# Interface variants of an antibody Fv against SdhE

## The starting design and its binding site

The starting design is a 238-residue antibody Fv modelled against the FAD assembly factor SdhE from Hyphomicrobiales. All structures and outcomes described here are computational predictions, and none has been tested by experiment.

Target sequence, which may be one domain of the protein: MDYLLGRFAEQAVDSMNSDEIAVLERLIDMQDPEIELSVYEGYSLGDKDLDTLIVLIREFHNFPGTRQ

Starting design: VH: EVQLLESGGGLVQPGGSLRLSCAASGFTFSDYTMSWVRQAPGKGLEWVSSITIAFNIRYYADSVKGRFTISRDNSKNTLYLQMNSLRAEDTAVYYCARNPPFDSDSPKNGTVWGQGTTVTVSS VL: QAVLTQPASLSASPGASASLTCTLRSGIIVGGRTVYWYQQKPGSPPQYLLRYFSDSHKQQGSGVPSRFSGSKDASANAGILLISGLQSEDEADYYCMIVLIGSNVFGGGTKLTVL

Binder residues carry the prefix H: or L: for the heavy or light chain, and target residues have no prefix. Numbering is sequential along each chain and follows no antibody scheme.

The Fv sits across a helical surface and the loop that follows it. In CDR-H2, H:F55 lies against M16, E20, V23, T52, L53 and L56, while H:I57 meets F8 and A12, and H:Y59 meets Q11 and F60. H:T33 hydrogen-bonds to E59, and H:F102 of CDR-H3 covers the junction of helix and loop. In the light chain, CDR-L1 hydrogen-bonds to N62, CDR-L2 rests on P64, and L:I101 of CDR-L3 touches R7 and F60. Each step is made on the current lead, the best design so far, and is compared with it.

## CDR-H2 and CDR-L3 on the helical surface

Step 1 makes H:N56R, which ranks worse than the starting design and is dropped. The CDR-H2 asparagine only grazes S15, and the arginine cannot be placed reliably, so the contacts offer no explanation.

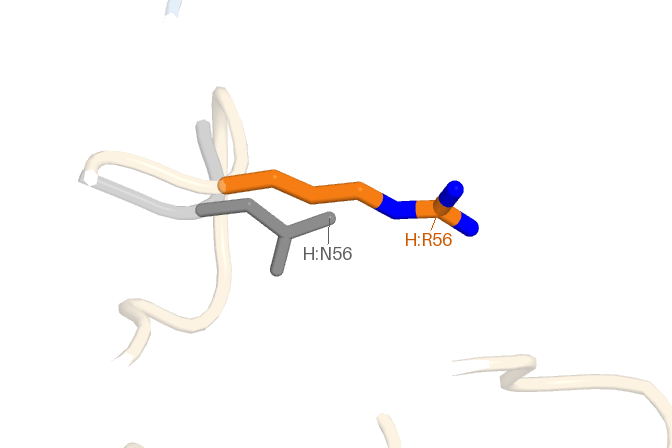
H:N56R, with no target residue near enough to draw; close-ups show the old side chain in gray, the new one in orange and target residues in blue. In every panel, a dashed line is a polar contact in that particular model; only those that persist from model to model count as bonds in the text.

Step 2 makes L:I101D, and predicted binding is improved, so this variant becomes the current lead. The CDR-L3 isoleucine simply rests against R7 and F60. Aspartate keeps the F60 contact, forms a salt bridge with the positively charged R7 and adds a backbone-to-backbone hydrogen bond with F60. Either polar interaction could account for the gain, and this step alone does not separate them.

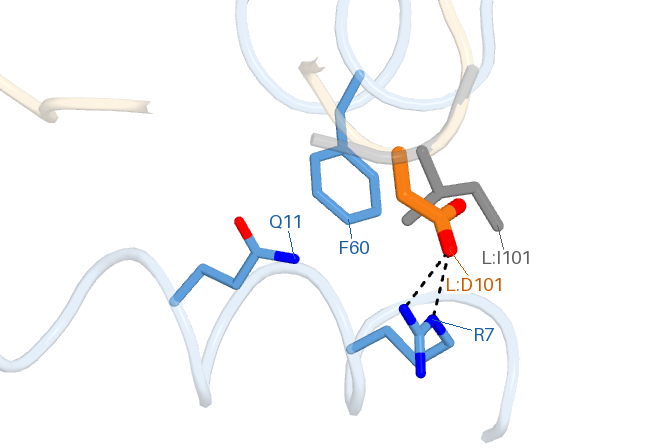
L:I101D with target residues R7, Q11 and F60.

In step 3, L:D101Y scores about level with the current lead, and aspartate stays. Tyrosine replaces the salt bridge with plain packing against R7, but retains both the contact and the backbone bond with F60. This suggests that a negative charge is not essential here.

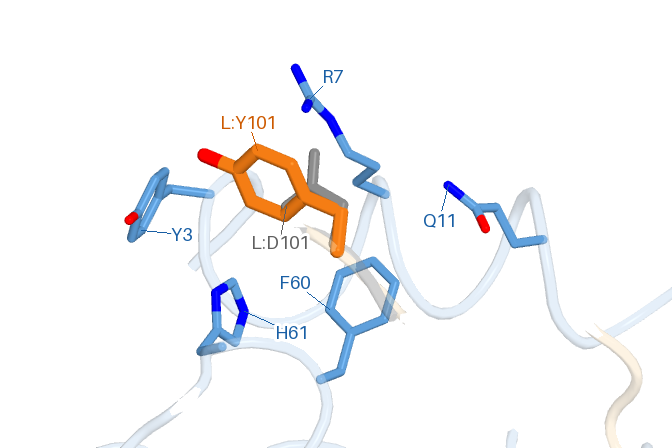
L:D101Y with target residues Y3, R7, Q11, F60 and H61.

Step 4, H:A54T, leaves predicted binding essentially unchanged and is not kept. The CDR-H2 alanine lies at the fringe of T52 and L56, and the larger threonine reaches T52 more fully. The position appears to have spare room, with little reward for filling it this way.

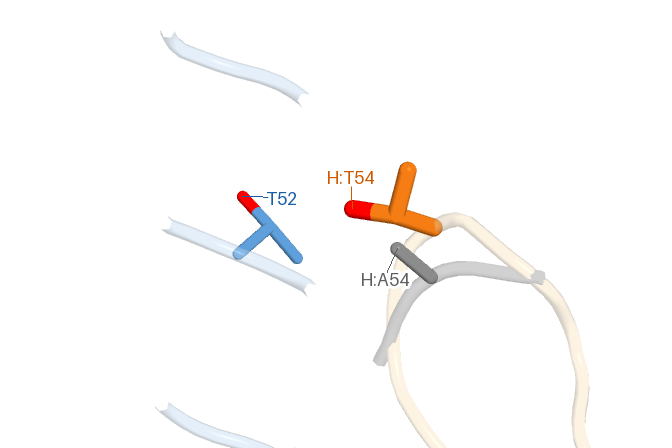
H:A54T with target residue T52.

Step 5 tests H:Y59F, which ranks about the same, so tyrosine remains. Both rings lie against Q11 and F60. Phenylalanine differs only in lacking the hydroxyl, which therefore seems to contribute little at this CDR-H2 position.

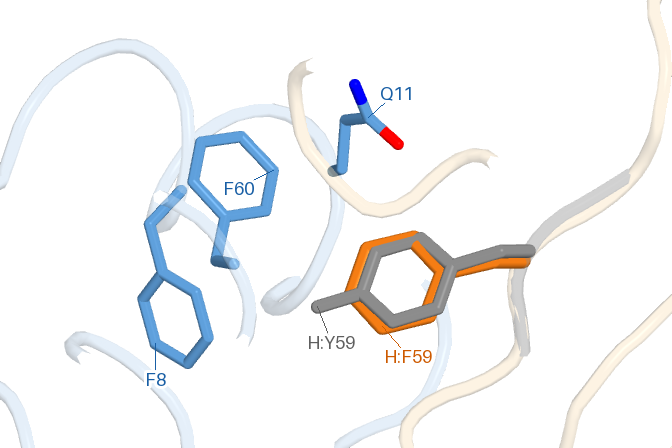
H:Y59F with target residues F8, Q11 and F60.

## Around F60 and N62

The change in step 6, L:R33N, is computed to be favorable and is carried forward. In CDR-L1, arginine only leans on N62, whereas asparagine hydrogen-bonds to it. A short amide can both donate and accept hydrogen bonds, which plausibly makes it a better partner for the target's asparagine. The gain comes despite the loss of a bond between the L:V99 backbone and N62.

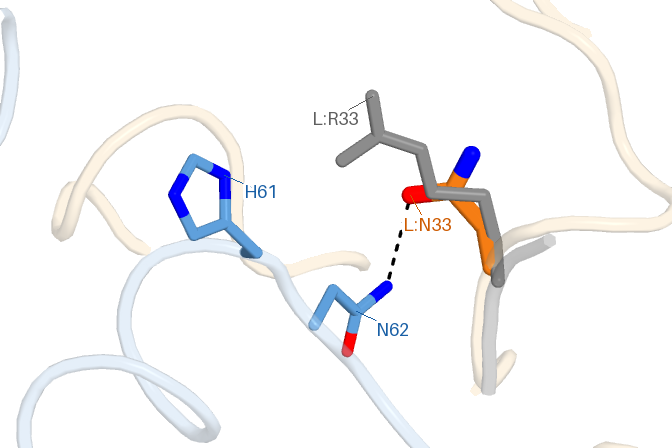
L:R33N with target residues H61 and N62.

Step 7 introduces H:Y59W, which scores on a par with the current lead and is set aside. Tyrosine in this lead contacts only F60, while the larger indole spans F8, Q11, A12 and F60. H:F55 also reaches D49, and the H:N56 backbone bonds to S15. The site accepts a bigger ring, but the wider contact brings no predicted advantage.

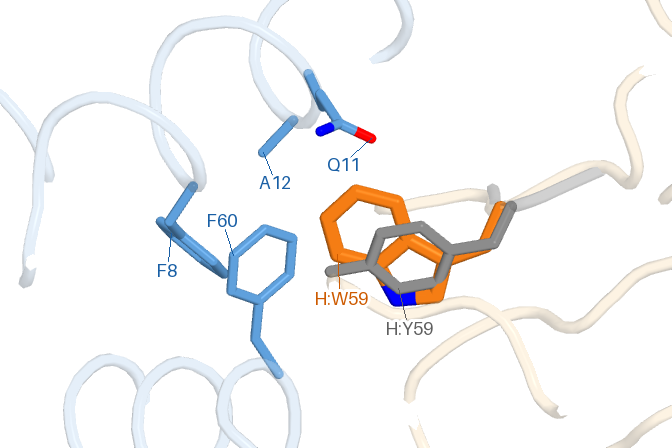
H:Y59W with target residues F8, Q11, A12 and F60.

With L:D101L in step 8, predicted binding is about unchanged, and aspartate is retained. Leucine gives up the R7 salt bridge but keeps the packing and the backbone bond with F60. Aspartate, tyrosine and leucine differ widely in chemistry, yet all make this bond, which the starting isoleucine lacks. The backbone interaction is thus the likelier source of the gain in step 2.

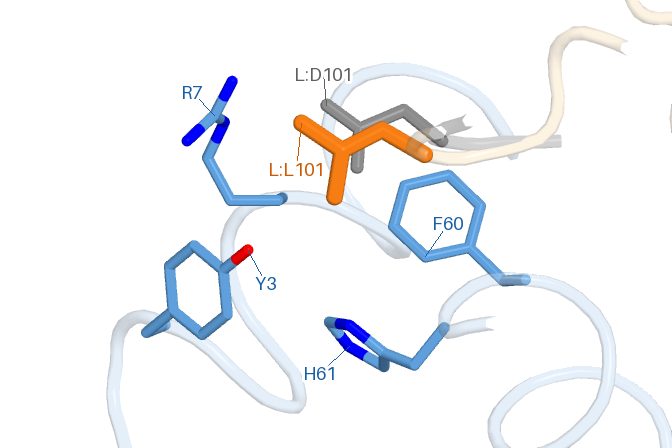
L:D101L with target residues Y3, R7, F60 and H61.

## The target's C-terminal loop and its flanks

Step 9 makes L:H57A, which is computed to be roughly neutral and is not adopted. The CDR-L2 histidine touches P64, T66 and R67 and hydrogen-bonds to the T66 backbone. Alanine keeps only the P64 contact, so the interactions nearer the end of the target chain appear dispensable.

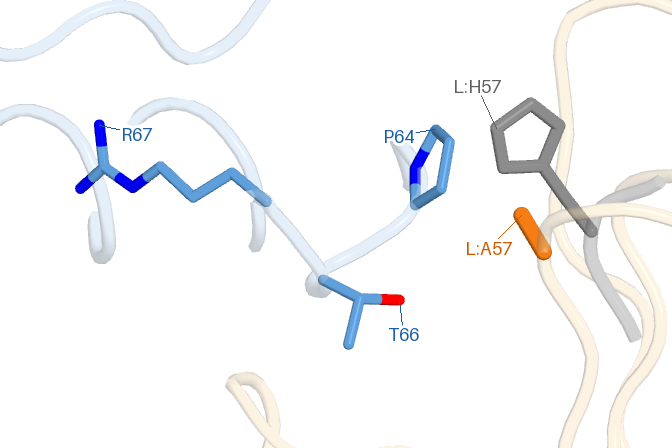
L:H57A with target residues P64, T66 and R67.

In step 10, H:F102I scores above the current lead and replaces it. Phenylalanine spreads over V55, R58, E59, F63, P64 and G65. Isoleucine touches only R58, E59 and G65, but its backbone hydrogen-bonds to that of G65. Next door, H:D103 gains a salt bridge with R58, while H:D105 and L:H57 lose their bonds to T66. Removing the ring may let CDR-H3 settle more favorably against the end of the helix.

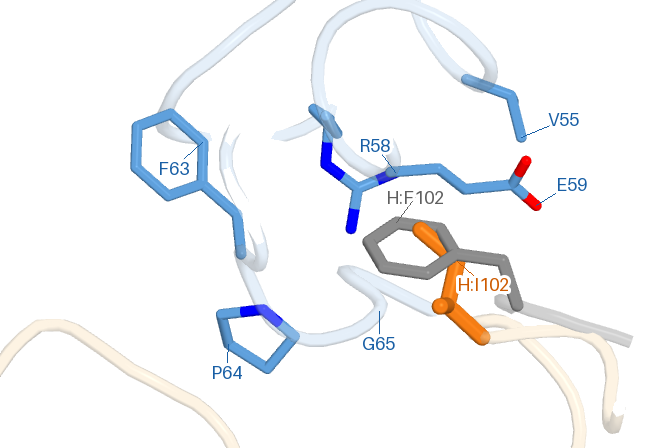
H:F102I with target residues V55, R58, E59, F63, P64 and G65.

Step 11, L:V99Q, is expected to give a weaker binder, and valine stays. Both side chains contact N62, but with glutamine the nearby L:G102 loses its backbone-to-backbone bond with F60. The longer, polar side chain may disturb the shape of CDR-L3 without making a hydrogen bond to the target in return.

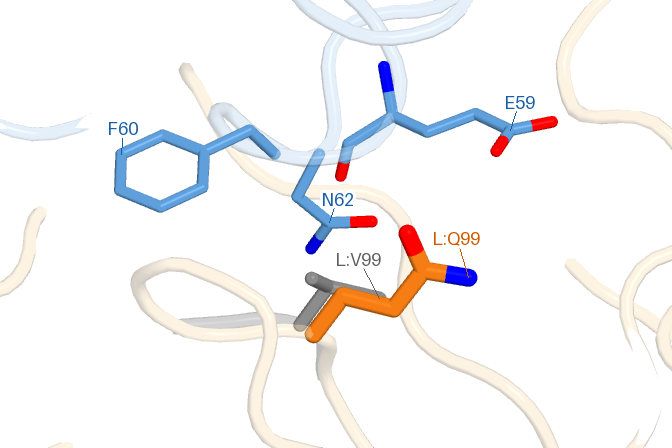
L:V99Q with target residues E59, F60 and N62.

Step 12 combines H:I102Y + L:G102V and ranks far worse, so neither change is kept. Tyrosine contacts E59 and hydrogen-bonds to N62, but lacks isoleucine's contact with R58 and its backbone bond with G65. In CDR-L3, valine merely rests on F60, where glycine makes a backbone bond. The backbone pairing of L:T34 with N62 also disappears, as do the contacts of H:F55 with T52 and H:Y59 with Q11. Losing backbone bonds across several loops could explain the large drop, although it cannot be assigned to either change alone.

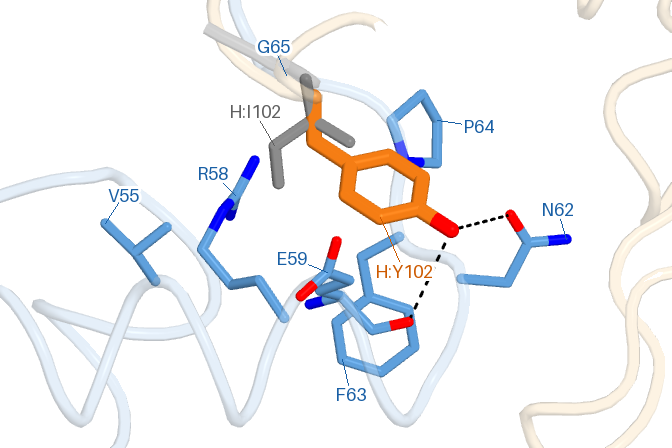
H:I102Y with target residues including R58, E59, N62 and G65.

Step 13 combines H:I53S + L:T34F and ranks better, so both changes enter the current lead. In CDR-H2, serine largely gives up isoleucine's contact with L56. In CDR-L1, phenylalanine loses threonine's side-chain bond to the N62 backbone, keeps the bonds made by its own backbone and lays its ring against N62, F63 and P64. H:T33 also regains its hydrogen bond to E59. Aromatic rings pack well on proline and on one another, which offers a plausible reason, but neither change is tested alone.

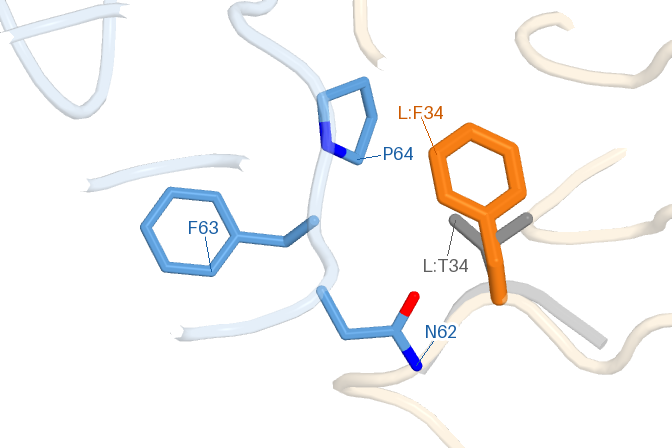
L:T34F with target residues N62, F63 and P64.

In step 14, H:I102Q leaves predicted binding about where it is, and isoleucine remains. In this lead, isoleucine contacts R58, E59, N62 and F63 and no longer shows the G65 bond. Glutamine touches E59, hydrogen-bonds to the F63 backbone and restores the backbone bond with G65, while L:F34 loses its backbone pairing and packing with N62. These gains and losses may offset each other.

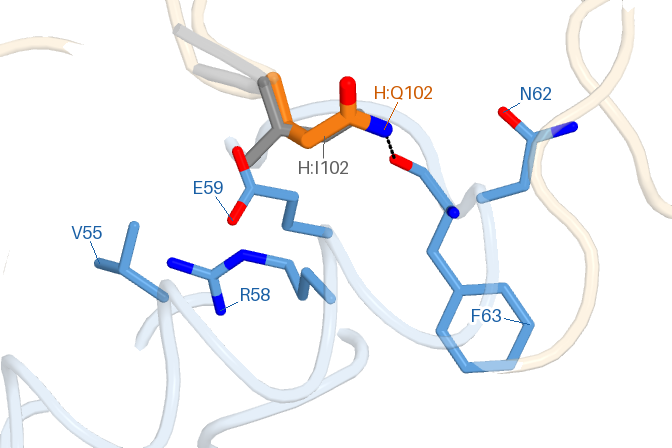
H:I102Q with target residues V55, R58, E59, N62 and F63.

Step 15 tests L:F53Y, which ranks alongside the current lead and is not carried forward. Either ring at this CDR-L2 position lies against F63 and P64, and the added hydroxyl finds no hydrogen-bond partner on the target.

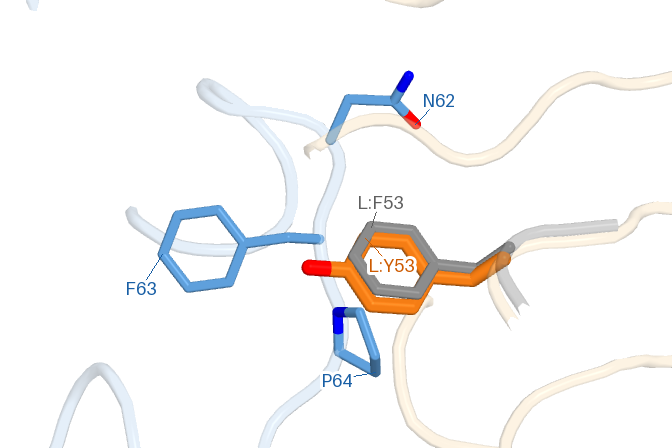
L:F53Y with target residues N62, F63 and P64.

Step 16, L:H57Y, is computed to make little difference, so histidine stays. Tyrosine meets P64 and T66 just as histidine does. Together with the alanine variant, this marks the position as tolerant of both small and large side chains.

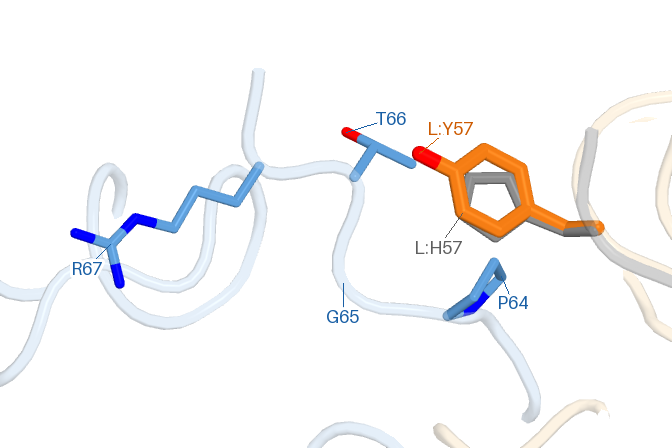
L:H57Y with target residues P64, G65, T66 and R67.

## CDR-L3, CDR-H3 and their surroundings

In step 17, L:D101I scores far below the current lead and is rejected. Aspartate holds R7 through its salt bridge and F60 through packing and the backbone bond, whereas isoleucine, the starting residue, now makes no stable contact with the target. Loss of charge is an unlikely explanation on its own, since leucine and tyrosine are tolerated in earlier leads. Unlike them, isoleucine branches at the beta carbon, next to the backbone, and may hinder the conformation needed to bond with F60.

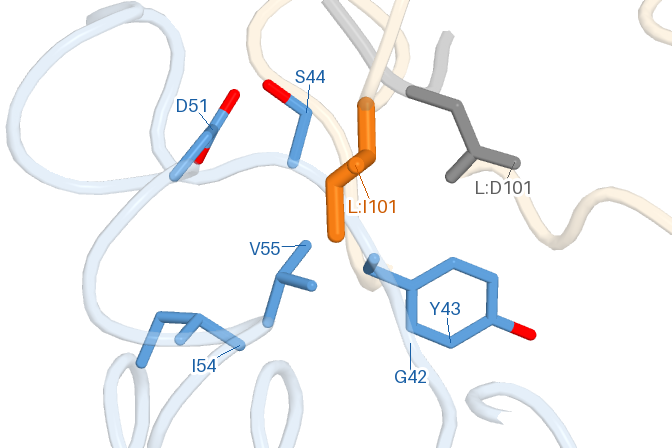
L:D101I, with the old binder overlaid on the new pose, and target residues G42, Y43, S44, D51, I54 and V55.

Step 18 combines H:I102Y + L:Y36E, and predicted binding is reduced, so the current lead stands. Tyrosine in CDR-H3 keeps isoleucine's contacts with R58, E59, N62 and F63 and adds a bond to the F63 backbone. L:Y36 only brushes N62, and glutamate there has no lasting contact. Meanwhile, H:T33 loses its bond to E59, and L:F34 loses its backbone pairing and packing with N62. Both variants containing H:I102Y fare poorly, which casts suspicion on that tyrosine, but each has a second change that could be responsible.

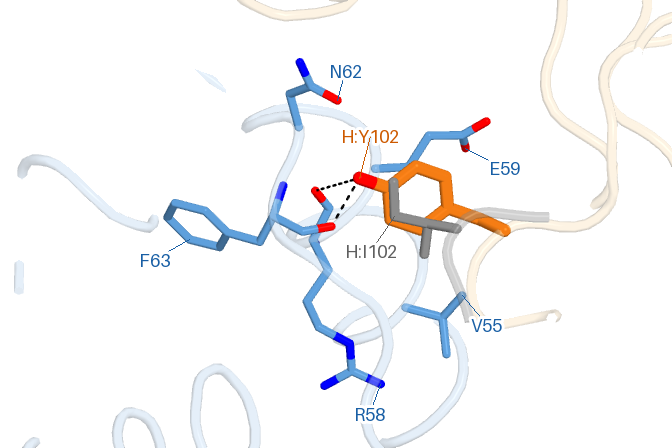
H:I102Y with target residues V55, R58, E59, N62 and F63.

## The whole interface

The best design of the series is the lead from step 13, carrying H:I53S + H:F102I + L:R33N + L:T34F + L:I101D. It ranks far better than the starting design, and its interface is predicted with confidence.

Final design: VH: EVQLLESGGGLVQPGGSLRLSCAASGFTFSDYTMSWVRQAPGKGLEWVSSITSAFNIRYYADSVKGRFTISRDNSKNTLYLQMNSLRAEDTAVYYCARNPPIDSDSPKNGTVWGQGTTVTVSS VL: QAVLTQPASLSASPGASASLTCTLRSGIIVGGNFVYWYQQKPGSPPQYLLRYFSDSHKQQGSGVPSRFSGSKDASANAGILLISGLQSEDEADYYCMIVLDGSNVFGGGTKLTVL

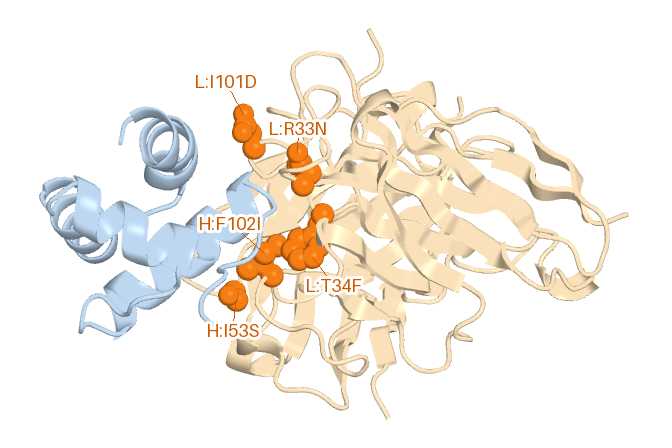
The final complex, with the target in pale blue, the binder in pale orange and the side chains that differ from the start as orange spheres.

The predictions favor a binder that holds F60 and N62 through backbone hydrogen bonds, made here by L:D101, L:G102 and L:F34. At L:101, aspartate also pairs with R7, although leucine and tyrosine do about as well. Along the target loop, the preferred residues are a short amide at L:33 for N62, a compact valine at L:99, and isoleucine or glutamine at H:102 beside E59. Rings at L:34 and L:53 cover F63 and P64, with the caveat that L:F34 is assessed only together with H:S53.

On the helices, the favored design keeps nonpolar side chains at H:55, against M16, V23 and L53, and at H:57, against F8 and A12. It also has hydrogen bonds from H:T33 to E59 and from H:R58 to S15, although none of these four positions is varied. H:59 accepts any of the three aromatic residues tried, and extra bulk at H:54 or L:57 brings no predicted benefit.

The predictions argue against isoleucine at L:101, glutamine at L:99, arginine at H:56 and phenylalanine at H:102. Tyrosine at H:102, valine at L:102 and glutamate at L:36 are also suspect, on the evidence of paired changes only. Overall, side chains that preserve the backbone pairing with F60 and N62 appear to serve this target better than those that simply touch more of it.